Shaping a nanobody against RsfS

The nanobody covered a patch of the ribosomal silencing factor RsfS, from Planctomycetaceae, where strands, loops and a helical stretch came together. Aromatic and aliphatic side chains lay there among polar and charged ones. All structures and binding changes described here were computed, and none was measured.

Target sequence: MTNATQTRVSKTDGQVTAIRSEAVVQRALENACRIANVCDEYRGLDTVVLDLTQVTPLFDYFVVTTGKSRRQLHAIADHSDDAMRDVGSQRRSTSGYETEWVCQDYGDVVLHVFSPDARNLYDLENLWADAPRVDWQAAVNNA

Starting nanobody: QVQLVESGGGLVQPGRSLRLSCAASGYTISDSILAWYRQAPGKQRELVASIWIYDFPGYADSVKGRFTISRDNGKNTVYLQMNSLKPEDTAVYYCNVPPEDYWGQGTQVTVSS

Co-folded model of the target and the binder:
């Protein structure tokens, strides 16, 4: 069995494409659903999982949710990080932690936690309208 | 201090082109997400285009195929090339650095006969 080293994103100019194994994409999906479940546990609203695997080599999944207060935005972000750490996925960065849009990047999965107004303003779902949605509740219920 | 300054707006006839610029100072735009928004009178601000890390672009459906976002890291500037302009494109255009929530003051684009 080949455990080839994966280059997620190294060149995107059309000369070298990112290599994604089925196992890596499946792990990313599991992680996206794990984060979506955390969003639900902390009462995030309108949680969606966007499948970017056929749209860009840069990301596999976005998880998008809404919190009503800064405390809730932080709780969702912090507990998502705890859950990812428990399965060995390290956070690359967090941007906007003190704003109305917390963006928490794990490489393969990116968590976006918005206030209601910020979600409407930035409108990520329309920007990525070509990305299929994942039925993450079905995935979590079958796990 | 972070400052975003939009320029390149103006009055143009339908079907013509404009190129907007957003020059950043006090903030390095390489490896950042940048976006263009627009707001027409009496309407909510709407996303037009974004550019992500490694220059990956995204567009609103209403502008796909007509507008192109790009970035010049050497000039610390992001651009919006707007082709085939329509009266519906009339708005104040803002650049923005999400999620850090930095905004420019905007530049007016008017498309009219």
């Amino acid at each position: 069995m080949t455990n080839a080293t994966q280059t997620r994103v190294s060149k995107t100019d059309g000369q070298v494409t990112a290599i994604r194994s089925e196992a890596v994409v499946q792990r990313a999906l599991e992680n996206a659903c794990r984060i979506a479940n955390v969003c639900d546990e902390y009462r995030g609203l309108d949680t969606v999982v966007l499948d970017l695997t056929q749209v860009t080599p840069l990301f596999d999944y976005f998880v998008v949710t809404t919190g009503k207060s800064r405390r809730q935005l932080h709780a969702i972000a912090d507990h998502s990080d705890d859950a990812m750490r428990d399965v060995g996925s390290q956070r690359r960065s967090t941007s906007g932690y003190e704003t109305e849009w917390v963006c928490q990047d794990y490489g393969d999965v990116v968590l976006h936690v918005f206030s209601p107004d910020a979600r409407n303003l930035y409108d990520l779902e329309n920007l990525w309208a070509d990305a299929p949605r994942v039925d993450w509740q079905a995935a979590v219920n079958n796990a | 201090q972070v400052q975003l300054v939009e320029s390149g707006g103006g009055l143009v006839q339908p079907g013509r082109s404009l190129r907007l610029s957003c020059a950043a100072s006090g903030y390095t735009i390489s490896d950042s997400i940048l976006a263009w928004y627009r707001q027409a009178p009496g309407k909510q601000r709407e996303l037009v285009a974004s550019i992500w890390i490694y220059d990956f672009p995204g567009y609103a459906d209403s502008v796909k195929g007509r507008f192109t976002i790009s970035r010049d890291n050497g000039k610390n500037t992001v651009y919006l090339q707007m082709n085939s302009l329509k009266p519906e494109d009339t708005a104040v255009y803002y650049c923005n650095v999400p999620p850090e929530d930095y905004w420019g003051q905007g530049t007016q684009v008017t498309v009219s006969s």

Numbering ran sequentially along each chain, not by an antibody scheme. At the start, the binder's CDR2 loop met target Leu58, Phe59, Leu124, Leu127 and Trp128, while CDR3 lay around target Trp101, and two framework residues touched target Leu121 and Tyr122. Each design was made from, and compared with, the best so far, called the reference.

With Tyr54→Leu + Phe56→Asp swapped in, the nanobody ended up a weaker predicted binder. The two CDR2 rings had rested on target Leu58 and Trp128, respectively. Losing that cover may have hurt, but the variant could not be placed reliably.

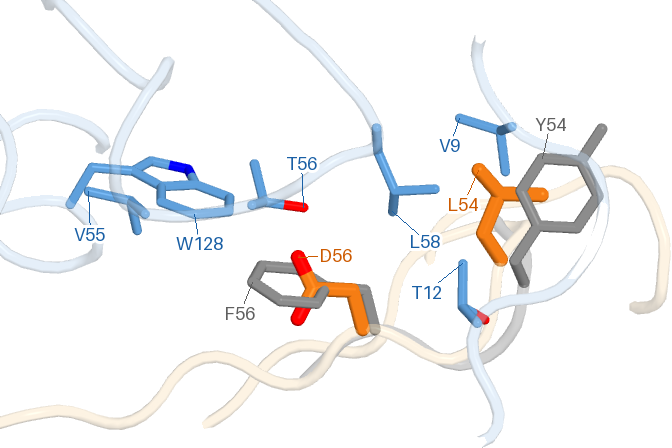
Tyr54→Leu + Phe56→Asp laid onto the earlier pose, with old side chains gray, new ones orange and target residues, including Leu58 and Trp128, blue. The close-ups each come from a single predicted structure, whose polar contacts are dashed; the discussion ignores those that don't recur across predictions.

The binder with Trp52→Met + Phe56→Thr was a weaker predicted hit than the reference. Binder Trp52 had lain against target Leu124 and Leu127, and binder Phe56 against target Trp128. Smaller side chains plausibly covered this nonpolar patch less well, though their contacts were uncertain.

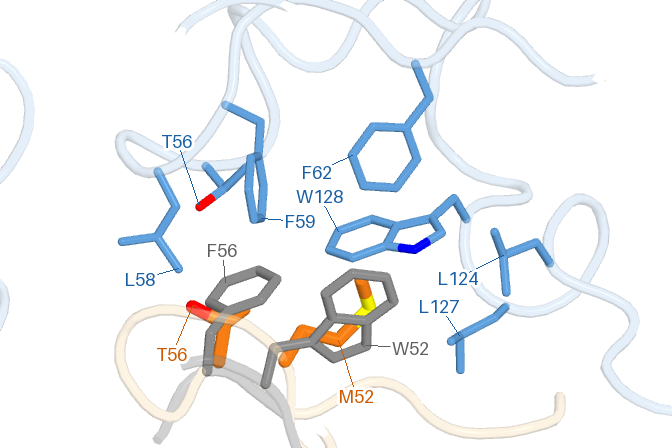
Trp52→Met + Phe56→Thr laid onto the earlier pose, near target Leu124, Leu127 and Trp128.

The modeling suggested that Ser50→Asp loosened binding. This CDR2 serine had no lasting target contact, and the variant had no dependable pose, so contacts did not explain the result.

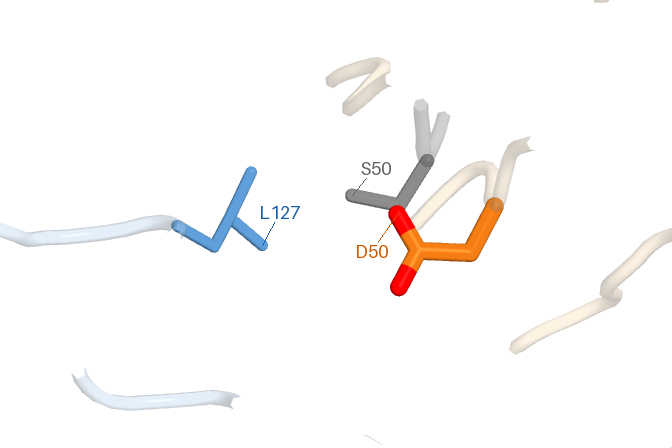
Ser50→Asp beside target Leu127.

Swapping in Pro99→Lys + Asp101→Ser gave a weaker predicted binder. In CDR3, Pro99 had touched target Ser95, Gly96, Trp101 and Cys103 and made a backbone hydrogen bond to target Thr99, whereas binder Asp101 had no steady partner. The rigid proline was the likelier loss, but neither substitution was tested alone and the new pose was uncertain.

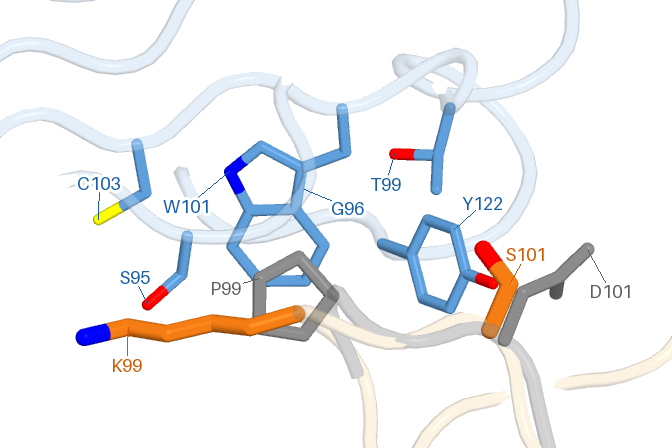
Pro99→Lys + Asp101→Ser with target Ser95, Thr99, Trp101 and Cys103.

The design with Ile53→Met + Gly58→Leu was a stronger predicted hit and became the reference. In CDR2, Met53 kept isoleucine's contact with target Phe59 and also reached target Val110. Binder Leu58 settled against target Leu127 and Trp128, where glycine had offered no side chain. Binder Tyr54 also gained a hydrogen bond to target Arg92, and binder Glu100 a contact with target Ser95. Added nonpolar packing probably helped, though the credit could not be divided.

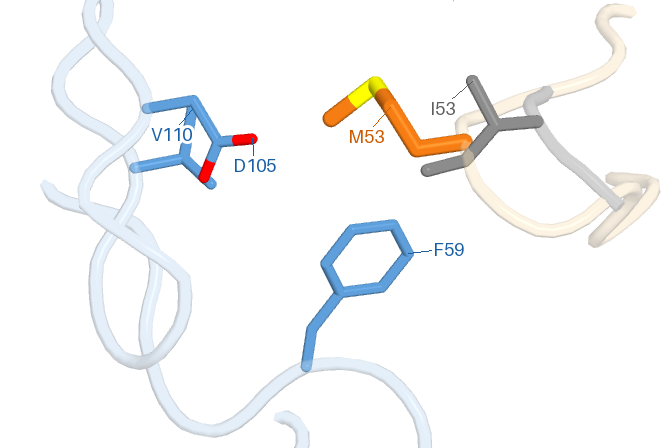
Ile53→Met with target Phe59, Asp105 and Val110.

The modeled complex indicated that Phe56→Arg loosened binding. Arginine still met target Thr56 and Trp128 but gave up the ring's contact with target Leu58. A positive charge may have suited this partly nonpolar spot poorly.

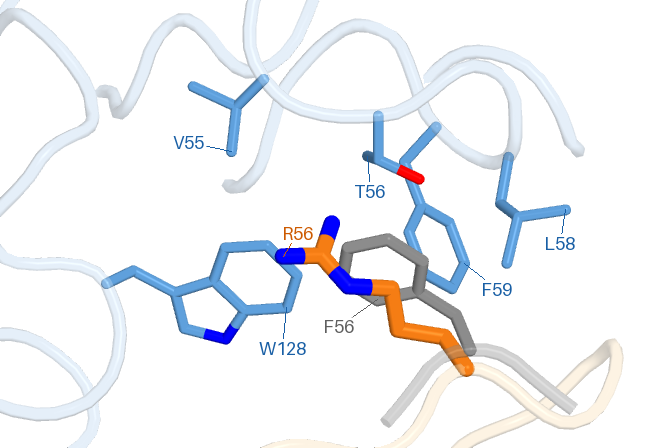
Phe56→Arg among target Thr56, Leu58 and Trp128.

With Tyr54→Phe + Glu100→Asn, the binder came out weaker in prediction. Lacking the hydroxyl, phenylalanine lost the hydrogen bond to target Arg92, although it kept target Leu58 and reached target Val9, Lys11 and Val16. The shorter Asn100 in CDR3 only grazed target Ser95 and Gly96, and binder Trp52 lost a contact with target His112. Any of these losses could have contributed.

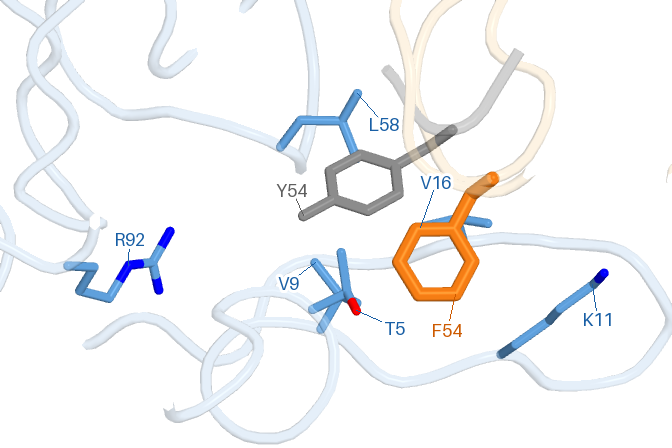
Tyr54→Phe with target Val9, Lys11, Val16, Leu58 and Arg92.

The binder carrying Pro98→Tyr was a weaker computed hit. This CDR3 proline had nestled against target Trp101 and Tyr122. Tyrosine may have been too bulky or changed the loop's shape, but no trustworthy pose emerged to show which.

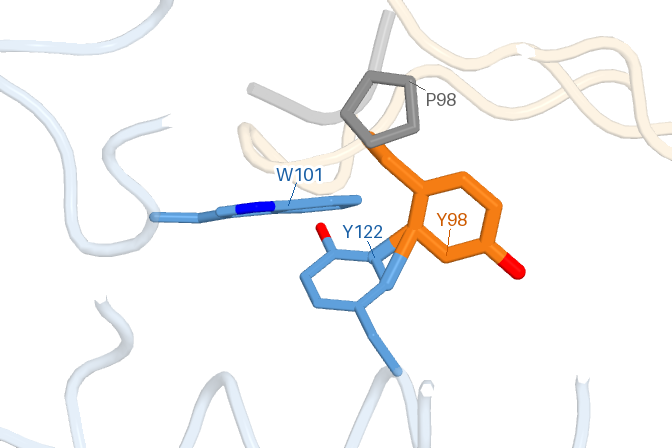
Pro98→Tyr beside target Trp101 and Tyr122.

The modeling suggested that Trp52→Leu + Met53→Ser loosened binding greatly. In the reference, Trp52 touched target Phe62, Trp101, His112, Leu124, Leu127 and Trp128, and binder Met53 touched target Phe59 and Val110. Shrinking both probably hollowed out the hydrophobic core of the interface, although the variant's placement was unresolved.

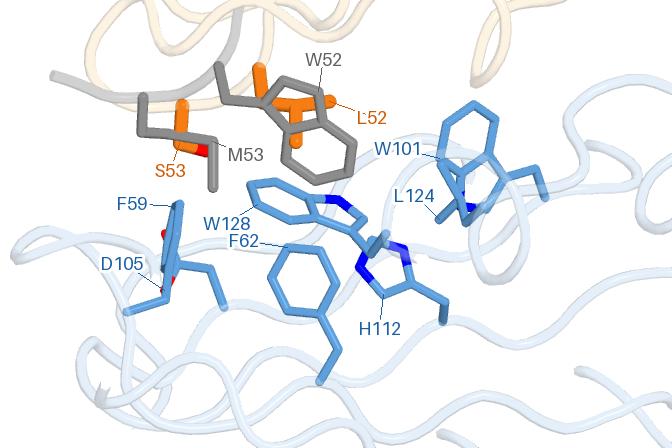
Trp52→Leu + Met53→Ser with target Phe59, Phe62, Trp101, His112 and Trp128.

Swapping in Met53→Val + Phe56→Leu left a weaker predicted binder. The short, branched valine met target Leu58 instead of Phe59 and Val110, and the new leucine kept only target Trp128. Despite some gains elsewhere, binder Tyr54 lost its bond to target Arg92, and binder Leu58 parted from target Trp128. Shorter reach seemingly unsettled CDR2's packing.

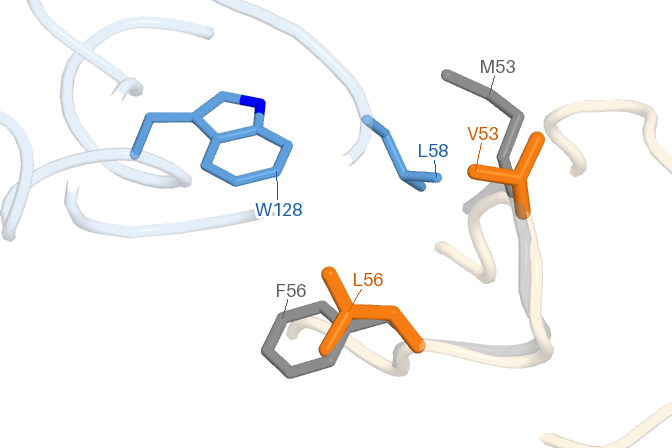
Met53→Val + Phe56→Leu near target Leu58 and Trp128, with the old binder laid onto the new pose.

The design with Tyr54→Pro was predicted to be a comparable hit, and the reference stayed. Proline merely brushed target Leu58 and made no bond to target Arg92, while binder Met53 lost target Phe59. A new hydrogen bond from binder Asp101 to target Tyr122 may have compensated. The Arg92 bond thus appeared dispensable in this setting.

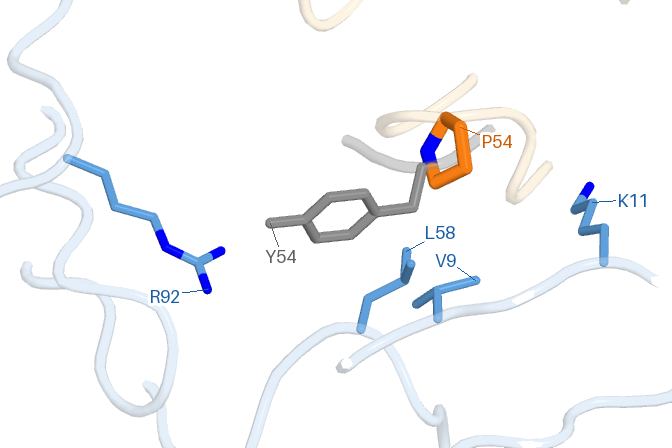
Tyr54→Pro with target Leu58 and Arg92.

The modeled complex suggested that Phe56→Gln tightened binding, and this design became the reference. Glutamine preserved the contacts with target Thr56, Leu58 and Trp128, added target Phe59, and hydrogen-bonded to target Thr56. Binder Tyr54 also came against target Asp105. A neutral amide apparently suited this spot by satisfying a polar neighbor without sacrificing packing.

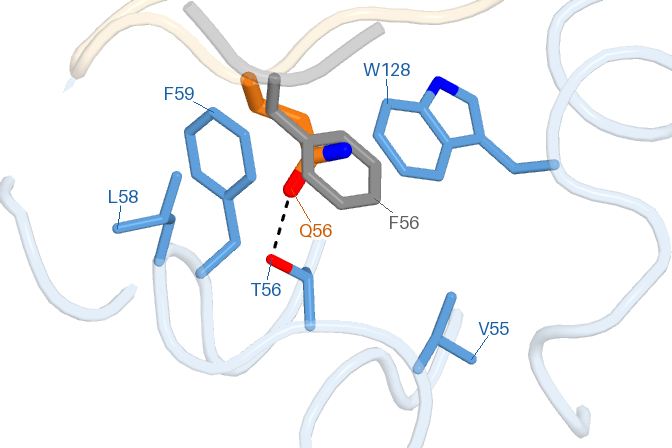
Phe56→Gln among target Thr56, Leu58, Phe59 and Trp128.

With Tyr54→Ile swapped in, the nanobody ended up a far weaker predicted binder. Tyrosine had by now been lying against target Leu58, Phe59 and Asp105 and hydrogen-bonding to target Arg92 and Asp105. Isoleucine, with no polar group, kept only target Leu58. The pose shifted, and binder Trp52, Met53 and Gln56 each lost an interaction, so the damage seemed to spread along CDR2.

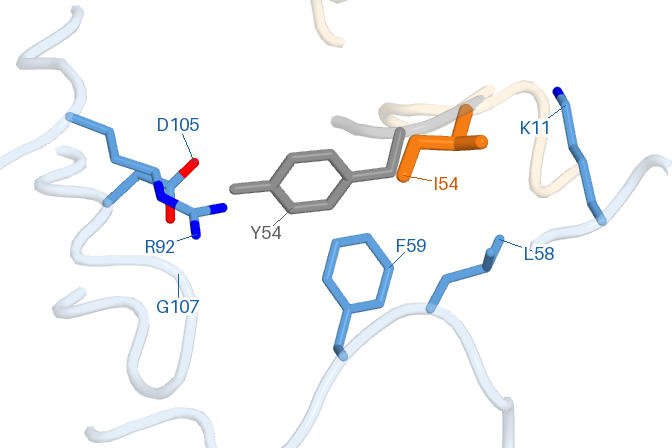
Tyr54→Ile with target Leu58, Phe59, Arg92 and Asp105.

The binder with Ile33→Val + Glu100→Asn was a much weaker predicted hit. In CDR1, valine lost isoleucine's contact with target Trp101. Binder Glu100 had leaned on target Ser95 and hydrogen-bonded to the backbone of target Gly96, a stretch that asparagine only skimmed. Both side chains probably fell short, though their separate costs were unknown.

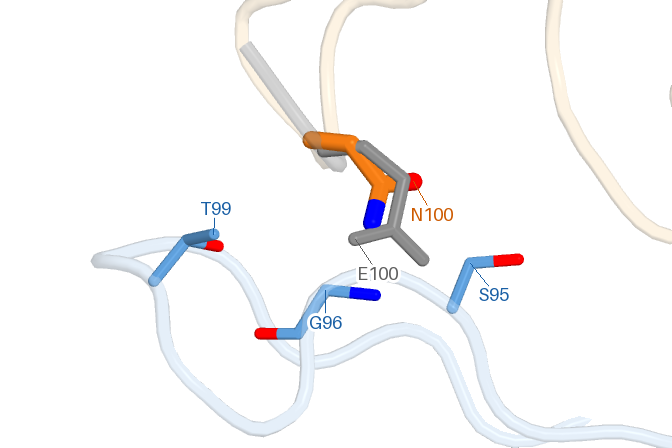
Glu100→Asn near target Ser95, Gly96 and Thr99.

In the modeled complex, Tyr54→Asn loosened binding sharply. Asparagine retained target Leu58 but lost target Phe59, Arg92 and Asp105, and binder Gln56 no longer packed against target Thr56. Polarity alone seemed unable to replace tyrosine's reach.

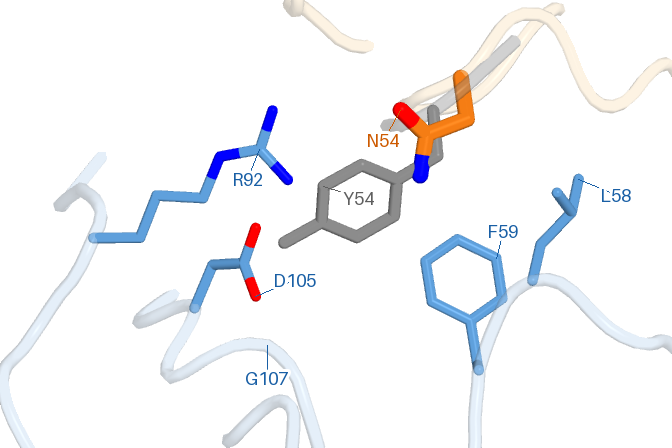
Tyr54→Asn with target Leu58, Phe59, Arg92 and Asp105.

Swapping Leu58→Tyr into the binder weakened its predicted binding. Leucine had touched both target Leu127 and Trp128, whereas tyrosine met only the former. The longer, flat ring presumably fitted this nonpolar patch less closely.

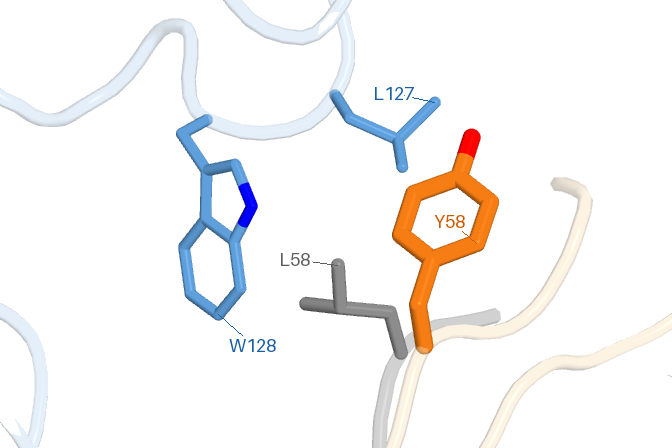
Binder Leu58→Tyr beside target Leu127 and Trp128.

The design with Met53→His was a far weaker computed hit. Histidine held target Phe59 but lost target Val110. Binder Trp52 also lost target Phe59 and Leu127, and binder Tyr54 its hydrogen bond to target Asp105, while new contacts from binder Tyr37 and Asp101 did not compensate. A stiff, polar ring probably could not follow methionine's flexible path to the valine.

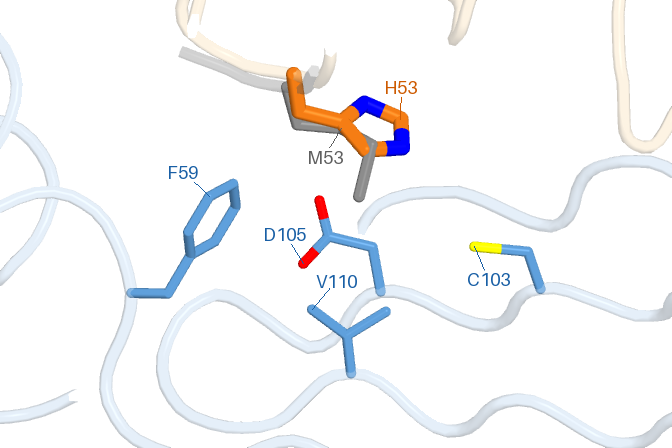
Met53→His with target Phe59, Asp105 and Val110.

The modeled complex suggested that Tyr54→Arg tightened binding, and the substitution was kept. Arginine still lay along target Leu58 and Phe59, and it formed a hydrogen bond to that leucine's backbone and a salt bridge with target Asp105. These gains apparently outweighed the like charge of target Arg92 nearby.

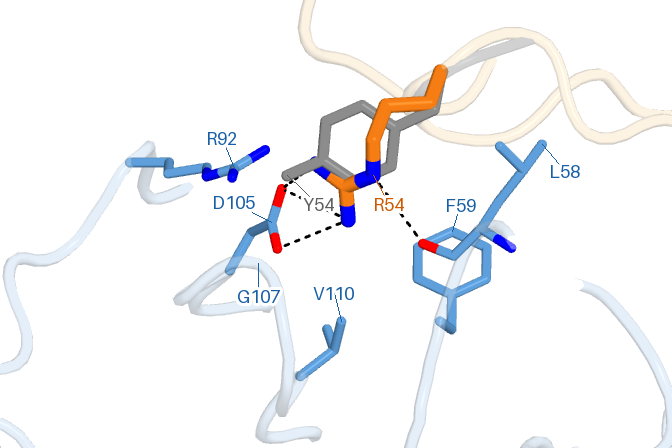
Tyr54→Arg with target Leu58, Phe59, Arg92 and Asp105.

The best design overall carried Ile53→Met + Tyr54→Arg + Phe56→Gln + Gly58→Leu, all in CDR2. Its interface was modeled with confidence, and it was predicted to bind far more strongly than the starting nanobody.

Final sequence: QVQLVESGGGLVQPGRSLRLSCAASGYTISDSILAWYRQAPGKQRELVASIWMRDQPLYADSVKGRFTISRDNGKNTVYLQMNSLKPEDTAVYYCNVPPEDYWGQGTQVTVSS

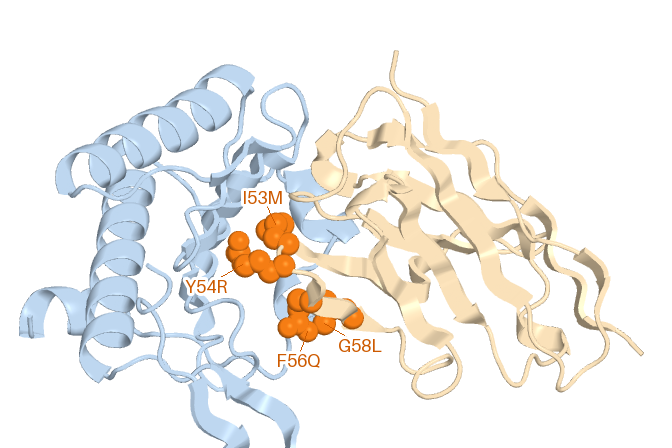
The whole final complex, with the target pale blue, the binder pale orange and the side chains that differ from the start as orange spheres.

The predictions favored a hydrophobic center on the binder: a broad tryptophan at 52 among the target's aromatics and leucines, a flexible methionine at 53 reaching target Val110, and a leucine at 58 against target Leu127 and Trp128. Beside it, they favored long side chains that both packed and made polar bonds, with arginine at 54 pairing with target Asp105 and neutral glutamine at 56 bonding to target Thr56. Binder Ile33, Pro98 and Pro99 covered target Trp101, and binder Glu100 held the backbone of target Gly96.

They disfavored histidine at binder position 53, arginine at 56, tyrosine at 58 or 98, and aspartate at 50. Isoleucine and asparagine at 54 fared very poorly once that position engaged target Asp105, although proline had been tolerated earlier. Designs that shrank binder Trp52, Ile33 or Glu100, or replaced Pro99, also lost predicted affinity, but that evidence came only from paired substitutions.